# Nanobody variants against virulence-associated protein A'

The target is virulence-associated protein A' from Dichelobacter nodosus.

Target sequence: MAPQRMKNPPHPGLLIKSDLDGLGINITEAAKALDVTRAALSEIINGKRGISAKMAWKLSKAFTNSDPEFWLALQAKYDLSQVGEQCADKVRVLWQPSSLDNEGIEVNSSENKVK

Starting nanobody, numbered sequentially along the chain: QVQLQESGGGLVQAGGSLRLSCAASERTDNFGVLGWFRQGPGKEREFAAAIIVIADYPYYADSVKGRFTISRDNDKNTVYLQMNSLKPDDTAVYYCAAIENFLLARFYNPGDYDYWGQGTQVTVSS

A model of the two together, with the target as the first chain:
């Protein structure tokens, strides 16, 4: 039975752990190869720390079929999945594209320049 | 059982455009990777484009960058390949393919794909 699209994708650290397990590489060996501490890698694998730009570069070097942008995109998708749009319920719209309304009710972005 | 079926191939003049579709038997969100490969006359099957579903992130072969766009519509269970500025060298059978579970494997490598369509012919005349 195929799963539906995950609205809650796994933390990127779980994907790193899955790849390491498939390669038979333990966390101590992986941390050494990645030039990071075991503690830092463990935090990422366990979902306690996200993938930074620096870590994305290191992962792309270690897993040569990936690039830093992939790892950052994966982290961004995870981060967004951990919050609902309700986090922005009190945010006021500051700008939006004009409707097709001919009455010209656009906010003039230069109005602060008129003194 | 996963099934993939390509359509939209045909004969097109150089410089023209064509949009390929790949109907999947289930939602595109159910796959780790969705991709397009092509095989020209007398050539090996080669990578054209892929999308890493969880990251919504596309990859393209250098030979098609800027001209081809992979996309998907999960509600229609469909993967697309928009091909613009077509050249005679783009003449090939185009295959839709999928990887069920993403591992940091070689998504550009046909041997890593779990499911394949039967292909649709694209012919670009000069």
């Amino acid at each position: 039975m195929a799963p539906q699209r995950m609205k809650n994708p796994p933390h990127p650290g779980l994907l790193i752990k899955s790849d390491l397990d498939g390669l038979g590489i333990n966390i101590t060996e992986a941390a050494k190869a990645l030039d990071v501490t075991r503690a830092a890698l463990s935090e990422i694998i366990n979902g306690k720390r996200g993938i930074s730009a620096k870590m994305a570069w290191k992962l792309s070097k270690a897993f040569t079929n990936s690039d830093p942008e992939f790892w950052l995109a994966l982290q961004a998708k995870y981060d967004l999945s951990q919050v609902g749009e309700q986090c922005a319920d009190k945010v006021r719209v500051l700008w939006q594209p004009s409707s097709l309304d001919n009455e010209g009710i656009e906010v003039n972005s230069s109005e602060n320049k008129v003194k | 059982q996963v099934q993939l079926q390509e359509s939209g191939g045909g004969l097109v003049q150089a410089g023209g455009s064509l949009r390929l579709s790949c109907a999947a038997s289930e939602r595109t969100d159910n796959f780790g990777v969705l991709g397009w490969f092509r095989q020209g006359p007398g050539k090996e099957r080669e990578f054209a484009a892929a999308i890493i579903v969880i990251a919504d992130y596309p990859y393209y072969a250098d030979s098609v960058k800027g001209r081809f766009t992979i996309s998907r519509d999960n509600d229609k269970n469909t993967v697309y390949l928009q091909m613009n500025s077509l050249k005679p060298d783009d003449t090939a059978v185009y295959y839709c393919a999928a990887i069920e579970n993403f591992l940091l494997a070689r998504f550009y490598n046909p041997g890593d794909y779990d499911y394949w369509g039967q292909g649709t012919q694209v012919t670009v005349s000069s």

Every structure here is computed, and every statement about binding comes from a prediction of interface quality, not from a measurement.

## 1. What does N30D/F107Y do to the starting nanobody?

Result: The modelled interface improves, and this variant becomes the template for further substitutions. The starting nanobody has no reliable placement on the target. Now Y107 in CDR3 rests against target N65 and hydrogen-bonds to its backbone, while D30 in CDR1 makes no lasting contact. The tyrosine is the likelier contributor, but this pair cannot separate the two.

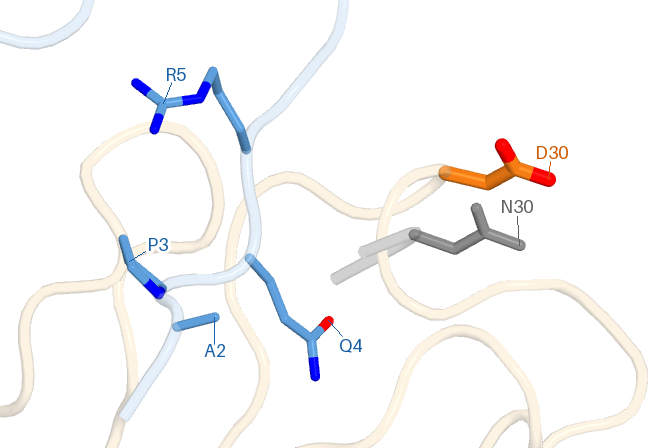
N30D near target P3, Q4 and R5, with the old side chain gray, the new one orange and target residues blue. Each close-up shows one of several predicted models, with close polar atoms joined by dashes; some don't hold up in repeat predictions, and the text doesn't count them.

## 2. How does Y59H/L104N fare?

Result: Predicted affinity decreases sharply, and the template is kept. Y59 in CDR2 lies against target S66 and F70, while L104 in CDR3 meets target F70 and W71 and hydrogen-bonds through its backbone to D19. The variant cannot be placed reliably. More polar side chains probably suit this aromatic patch poorly, though either substitution could be responsible.

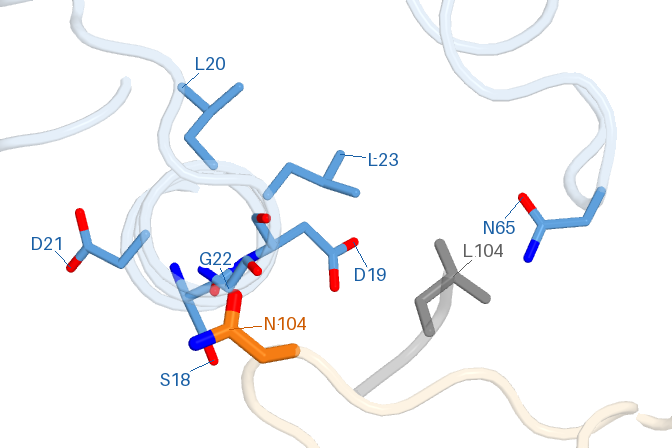
L104N, laid onto the earlier design's pose, near target D19, L23 and N65.

## 3. What happens with L103R?

Result: The modelled interface improves, making this the new template. In CDR3, leucine only grazes target S18 and D19, and arginine only grazes D19. A positive charge may be favorable near that aspartate, although no salt bridge appears. Elsewhere, binder D56 gains contact with target P3, and binder Y57 with target A73.

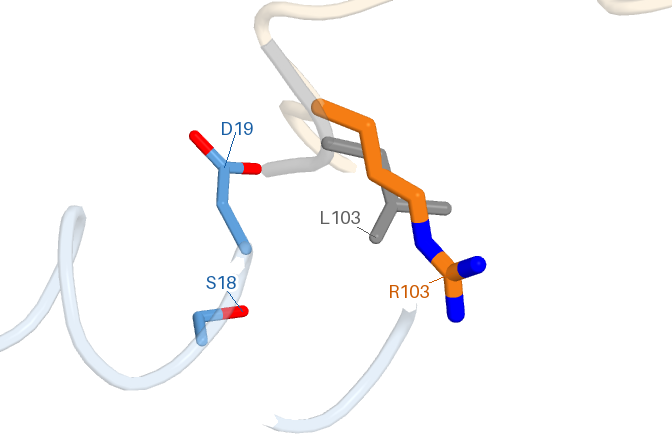
L103R beside target S18 and D19.

## 4. What is the effect of Y107R?

Result: Predicted affinity decreases, so Y107 stays. Arginine keeps both the packing against target N65 and the hydrogen bond to its backbone, so the local contacts do not explain the loss. In CDR2, I54 loses target M6 and D56 loses target P3, suggesting a shift in how the nanobody sits.

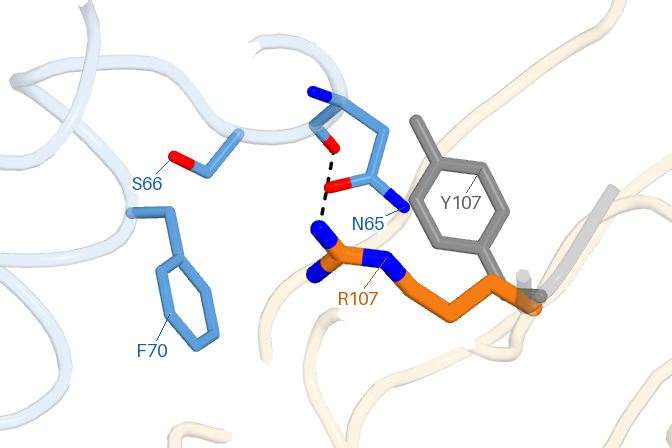
Y107R with target N65, S66 and F70.

## 5. What follows from Y59L?

Result: The modelled interface deteriorates, and the template is unchanged. Tyrosine lies against target S66 and F70 and hydrogen-bonds to the D67 backbone. Leucine, shorter and without a hydroxyl, holds none of these contacts. Binder I54, D56 and Y57 also lose contact with target L15, P3 and D67, respectively, so Y59 may help seat all of CDR2.

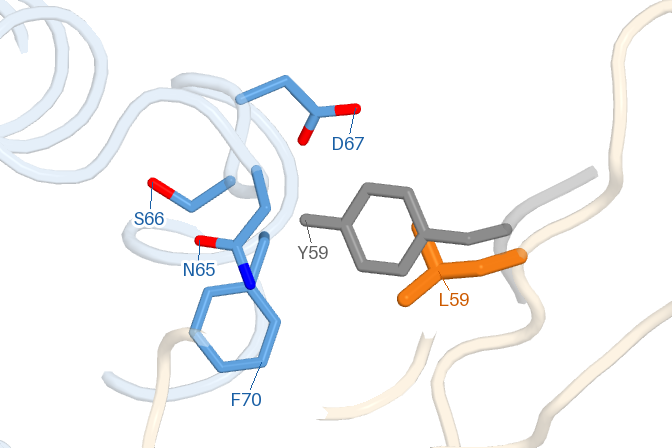
Y59L with target S66, D67 and F70.

## 6. What does D56R/L104P do?

Result: There is a large decrease in predicted affinity, and the variant is dropped. In the template, D56 meets target P3, and L104 nestles among target F63, S66, F70 and W71, with a backbone hydrogen bond to D19. The variant has no dependable pose. Proline restricts the backbone and lacks an amide hydrogen, which could disrupt CDR3, but the charge reversal at 56 may also matter.

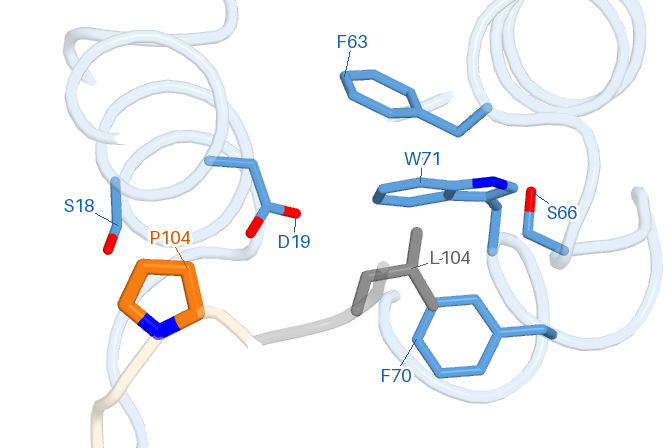
L104P, laid onto the earlier design's pose, among target D19, F63, F70 and W71.

## 7. How does I52A/D56E compare?

Result: The modelled interface deteriorates, so neither CDR2 substitution is kept. E56 trades the aspartate's contact with target P3 for a salt bridge to target K77. A52 still touches target F70, but alanine offers the ring less nonpolar surface than isoleucine. That may outweigh the salt bridge, although the two effects are not separated.

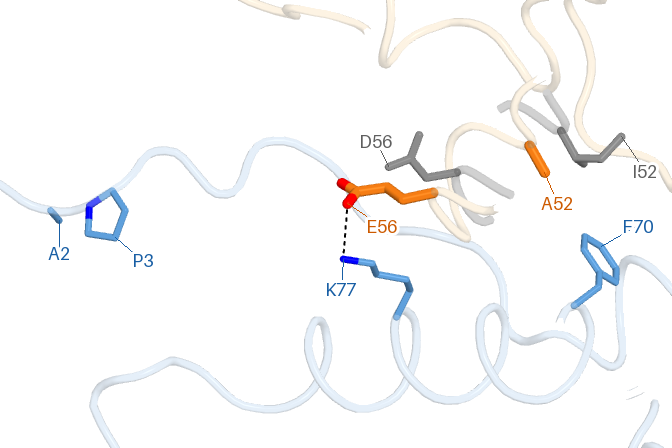
D56E/I52A with target P3, F70 and K77.

## 8. What happens with R103Q/L104I?

Result: Predicted affinity increases, and both substitutions enter the template. Q103 only brushes target D19, as arginine does. I104 keeps the backbone hydrogen bond to D19 and the contacts with target F63 and W71, while giving up S66 and F70 and settling against D19. Its branched shape may fit this spot better. Binder D56 loses its contact with target P3.

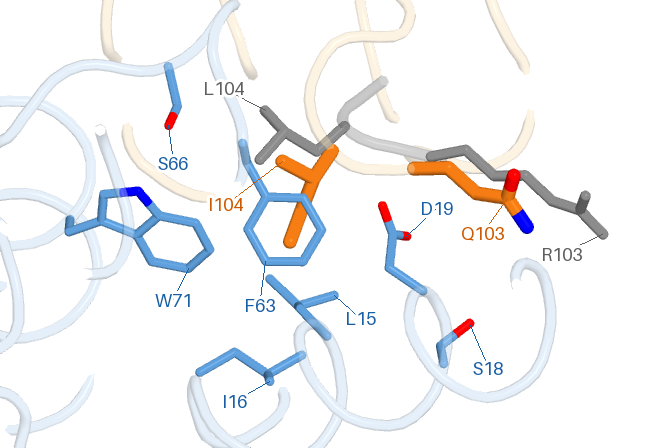
L104I/R103Q with target I16, D19, F63 and W71.

## 9. What is the effect of F102L/A105S?

Result: Predicted affinity is essentially unchanged, and the template stays. In CDR3, F102 contacts target L15 and F70, whereas leucine meets P10. A105 rests on target N65, whereas serine only skims N65 and D19. Binder I104 loses target F63 and its hydrogen bond to D19 but gains F70, and binder Y59 gains target S66. These gains and losses may roughly cancel.

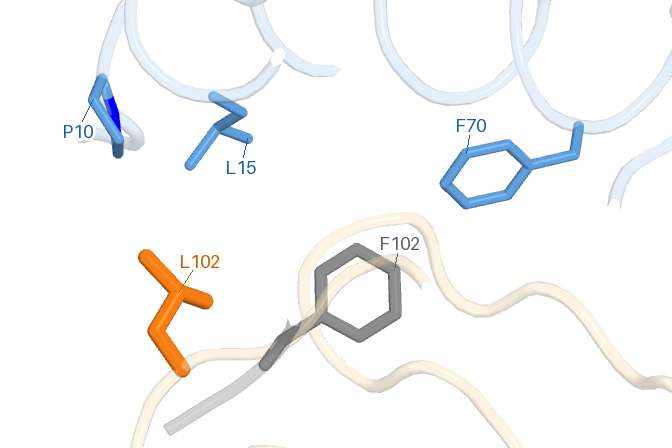
F102L with target P10, L15 and F70.

## 10. What follows from Q103R?

Result: The modelled interface improves, and R103 returns to the template. Both residues touch target D19 only lightly, so the contacts show no cause. Attraction to the aspartate would fit arginine's advantage over both glutamine and leucine. This variant differs from variant 3 only by L104I, which points to isoleucine as the source of the gain in variant 8.

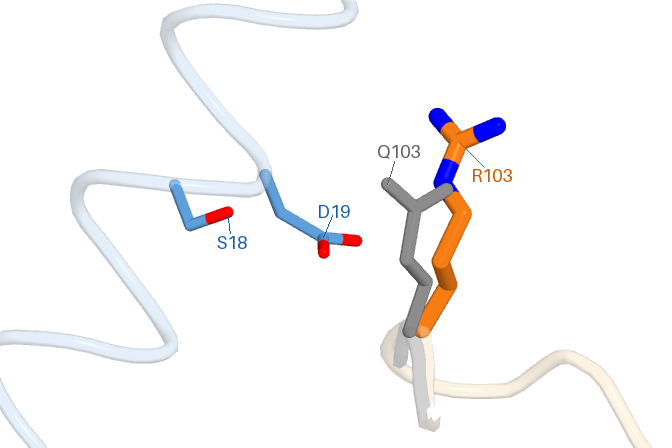
Q103R beside target S18 and D19.

## 11. How does D56Q/Y57Q fare?

Result: Predicted affinity decreases steeply, and the template is retained. D56 has only a glancing contact with target K77, but Y57 lies across target D67, E69 and F70 and hydrogen-bonds to D67. With glutamine at both CDR2 positions, no reliable pose emerges. Losing the broad aromatic ring is the likelier cause, though it is not tested alone.

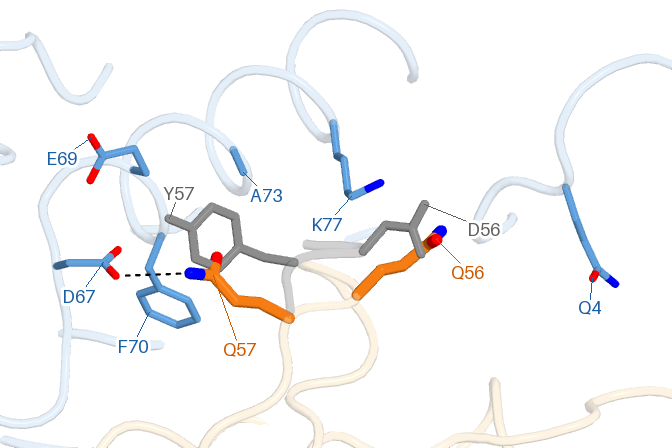
Y57Q/D56Q with target D67, E69, F70 and K77.

## 12. What does I54V/A55V do?

Result: The modelled interface deteriorates greatly, and the variant is set aside. I54 spans target M6, P9, P10 and L74, but the shorter valine retains only P9. V55 adds target A73 and K77 to alanine's contacts with F70 and L74. The binder's framework residue N74 also loses its backbone hydrogen bond to target Q4, so the extra bulk at 55 may displace the nanobody.

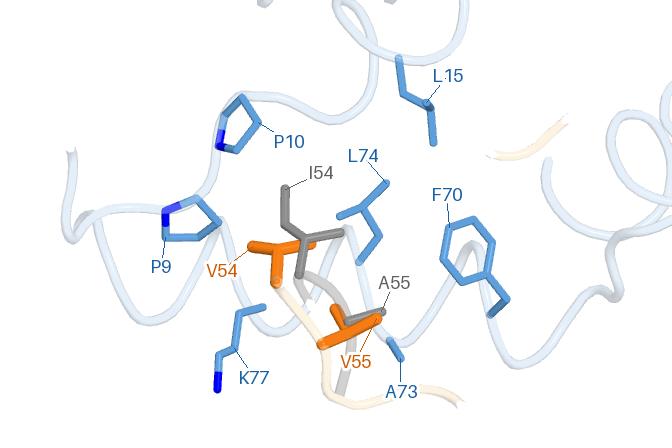
I54V/A55V with target P9, P10, F70, L74 and K77.

## 13. What happens with I54V/Y108Q?

Result: Predicted affinity decreases, leaving the template as it is. V54 keeps target M6, P9 and L74 but misses P10. In CDR3, Y108 has no stable contact, and glutamine just brushes target N65. Binder I104 slips from target D19 and F63 toward F70, and A105 loses target N65. Either substitution could underlie this shift.

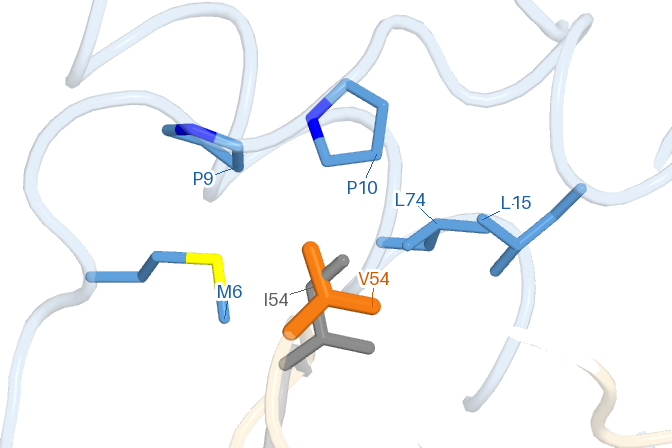
I54V with target M6, P9, P10 and L74.

## 14. What is the effect of A55V alone?

Result: The modelled interface deteriorates sharply, so A55 stays. Valine keeps target F70 and L74 and adds K77, but binder I54 loses target L74, binder N74 loses its bond to target Q4, and I104 exchanges target F63 for F70. There seems to be little room against this target helix. A55V alone could account for the large loss in variant 12.

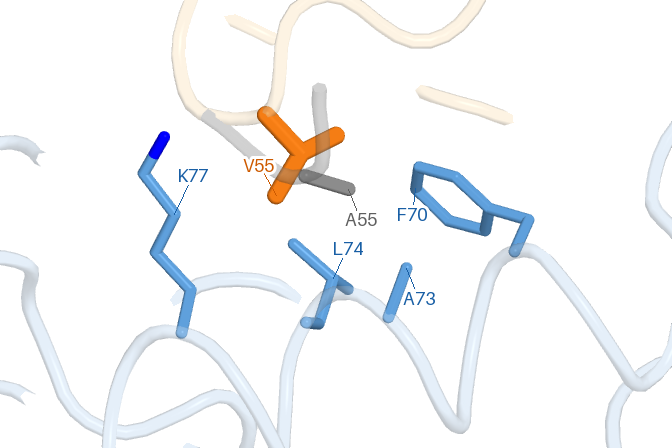
A55V against target F70, A73, L74 and K77.

## 15. How does Y107F compare?

Result: Predicted affinity decreases, and tyrosine is kept. Without the hydroxyl, the hydrogen bond to the target N65 backbone disappears and the ring makes only slight contact. Binder A105 gains a backbone hydrogen bond to N65, while binder N74 loses its bond to target Q4. This supports a role for F107Y in variant 1. Since arginine keeps the bond yet also trails tyrosine, both ring and hydroxyl probably matter.

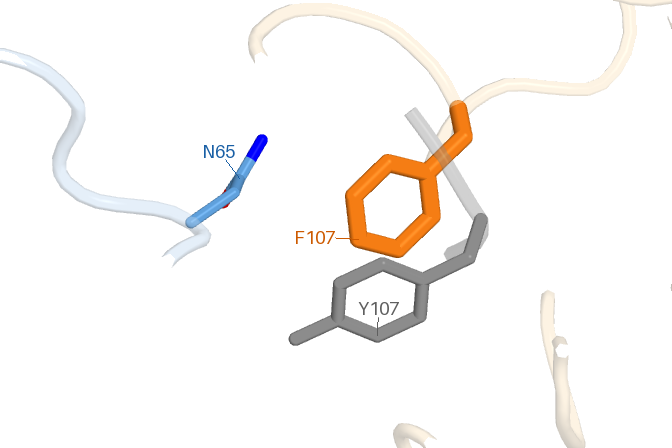
Y107F beside target N65.

## 16. What follows from I54V/N101R?

Result: The modelled interface deteriorates by a wide margin, and the template stands. V54 again misses target P10. In CDR3, N101 has no persistent contact, while arginine grazes target M6, N8 and P10. Binder F102 moves from target F70 toward P10 and S18, I104 loses target F63, and A105 loses target N65. The long arginine may unsettle CDR3, but its effect is not separated from I54V.

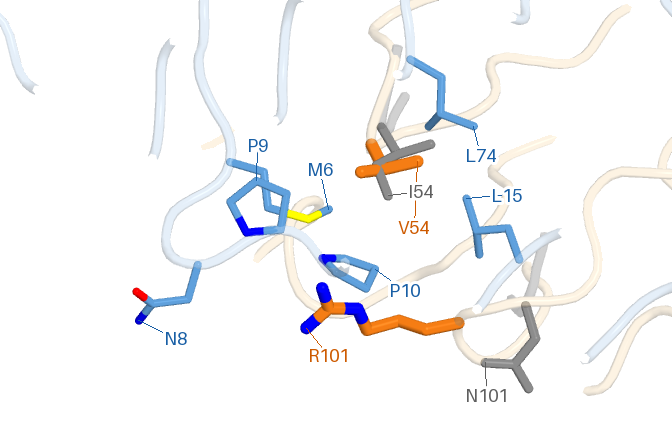
I54V/N101R with target M6, N8, P9, P10 and L74.

## What does this target want from a binder?

The best design is variant 10, which carries N30D/L103R/L104I/F107Y. Its predicted affinity is far higher than that of the start, and its interface is modelled with moderate confidence.

Final sequence: QVQLQESGGGLVQAGGSLRLSCAASERTDDFGVLGWFRQGPGKEREFAAAIIVIADYPYYADSVKGRFTISRDNDKNTVYLQMNSLKPDDTAVYYCAAIENFRIARYYNPGDYDYWGQGTQVTVSS

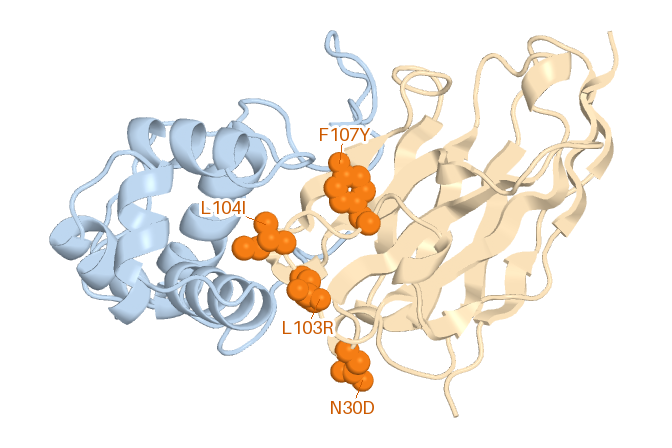
The final complex, with the target pale blue, the binder pale orange and side chains that differ from the start as orange spheres.

The predictions favor nonpolar cover for target F70, supplied by binder I52, A55, Y57 and F102. In CDR2, they favor a small residue at 55 and tyrosines at 57 and 59, both hydrogen-bonded to target D67. Isoleucine at 54 spans target M6, P9, P10 and L74. Framework R72 and N74 add contacts with target Q4.

In CDR3, they favor isoleucine at 104 against target I16, D19, F63 and W71, with its backbone bonded to D19. Arginine is preferred at 103, near that aspartate, and tyrosine at 107, against target N65. Positions 102 and 105 tolerate leucine and serine together, and the value of D30 is unresolved.

The clearest substitutions to avoid are A55V, Y59L, Y107F and Y107R, each of which lowers predicted affinity alone. Smaller side chains at 52 or 54, glutamine at 57, and asparagine or proline at 104 are also suspect, but appear only in pairs. An added salt bridge or extra contact does not guarantee a better modelled interface.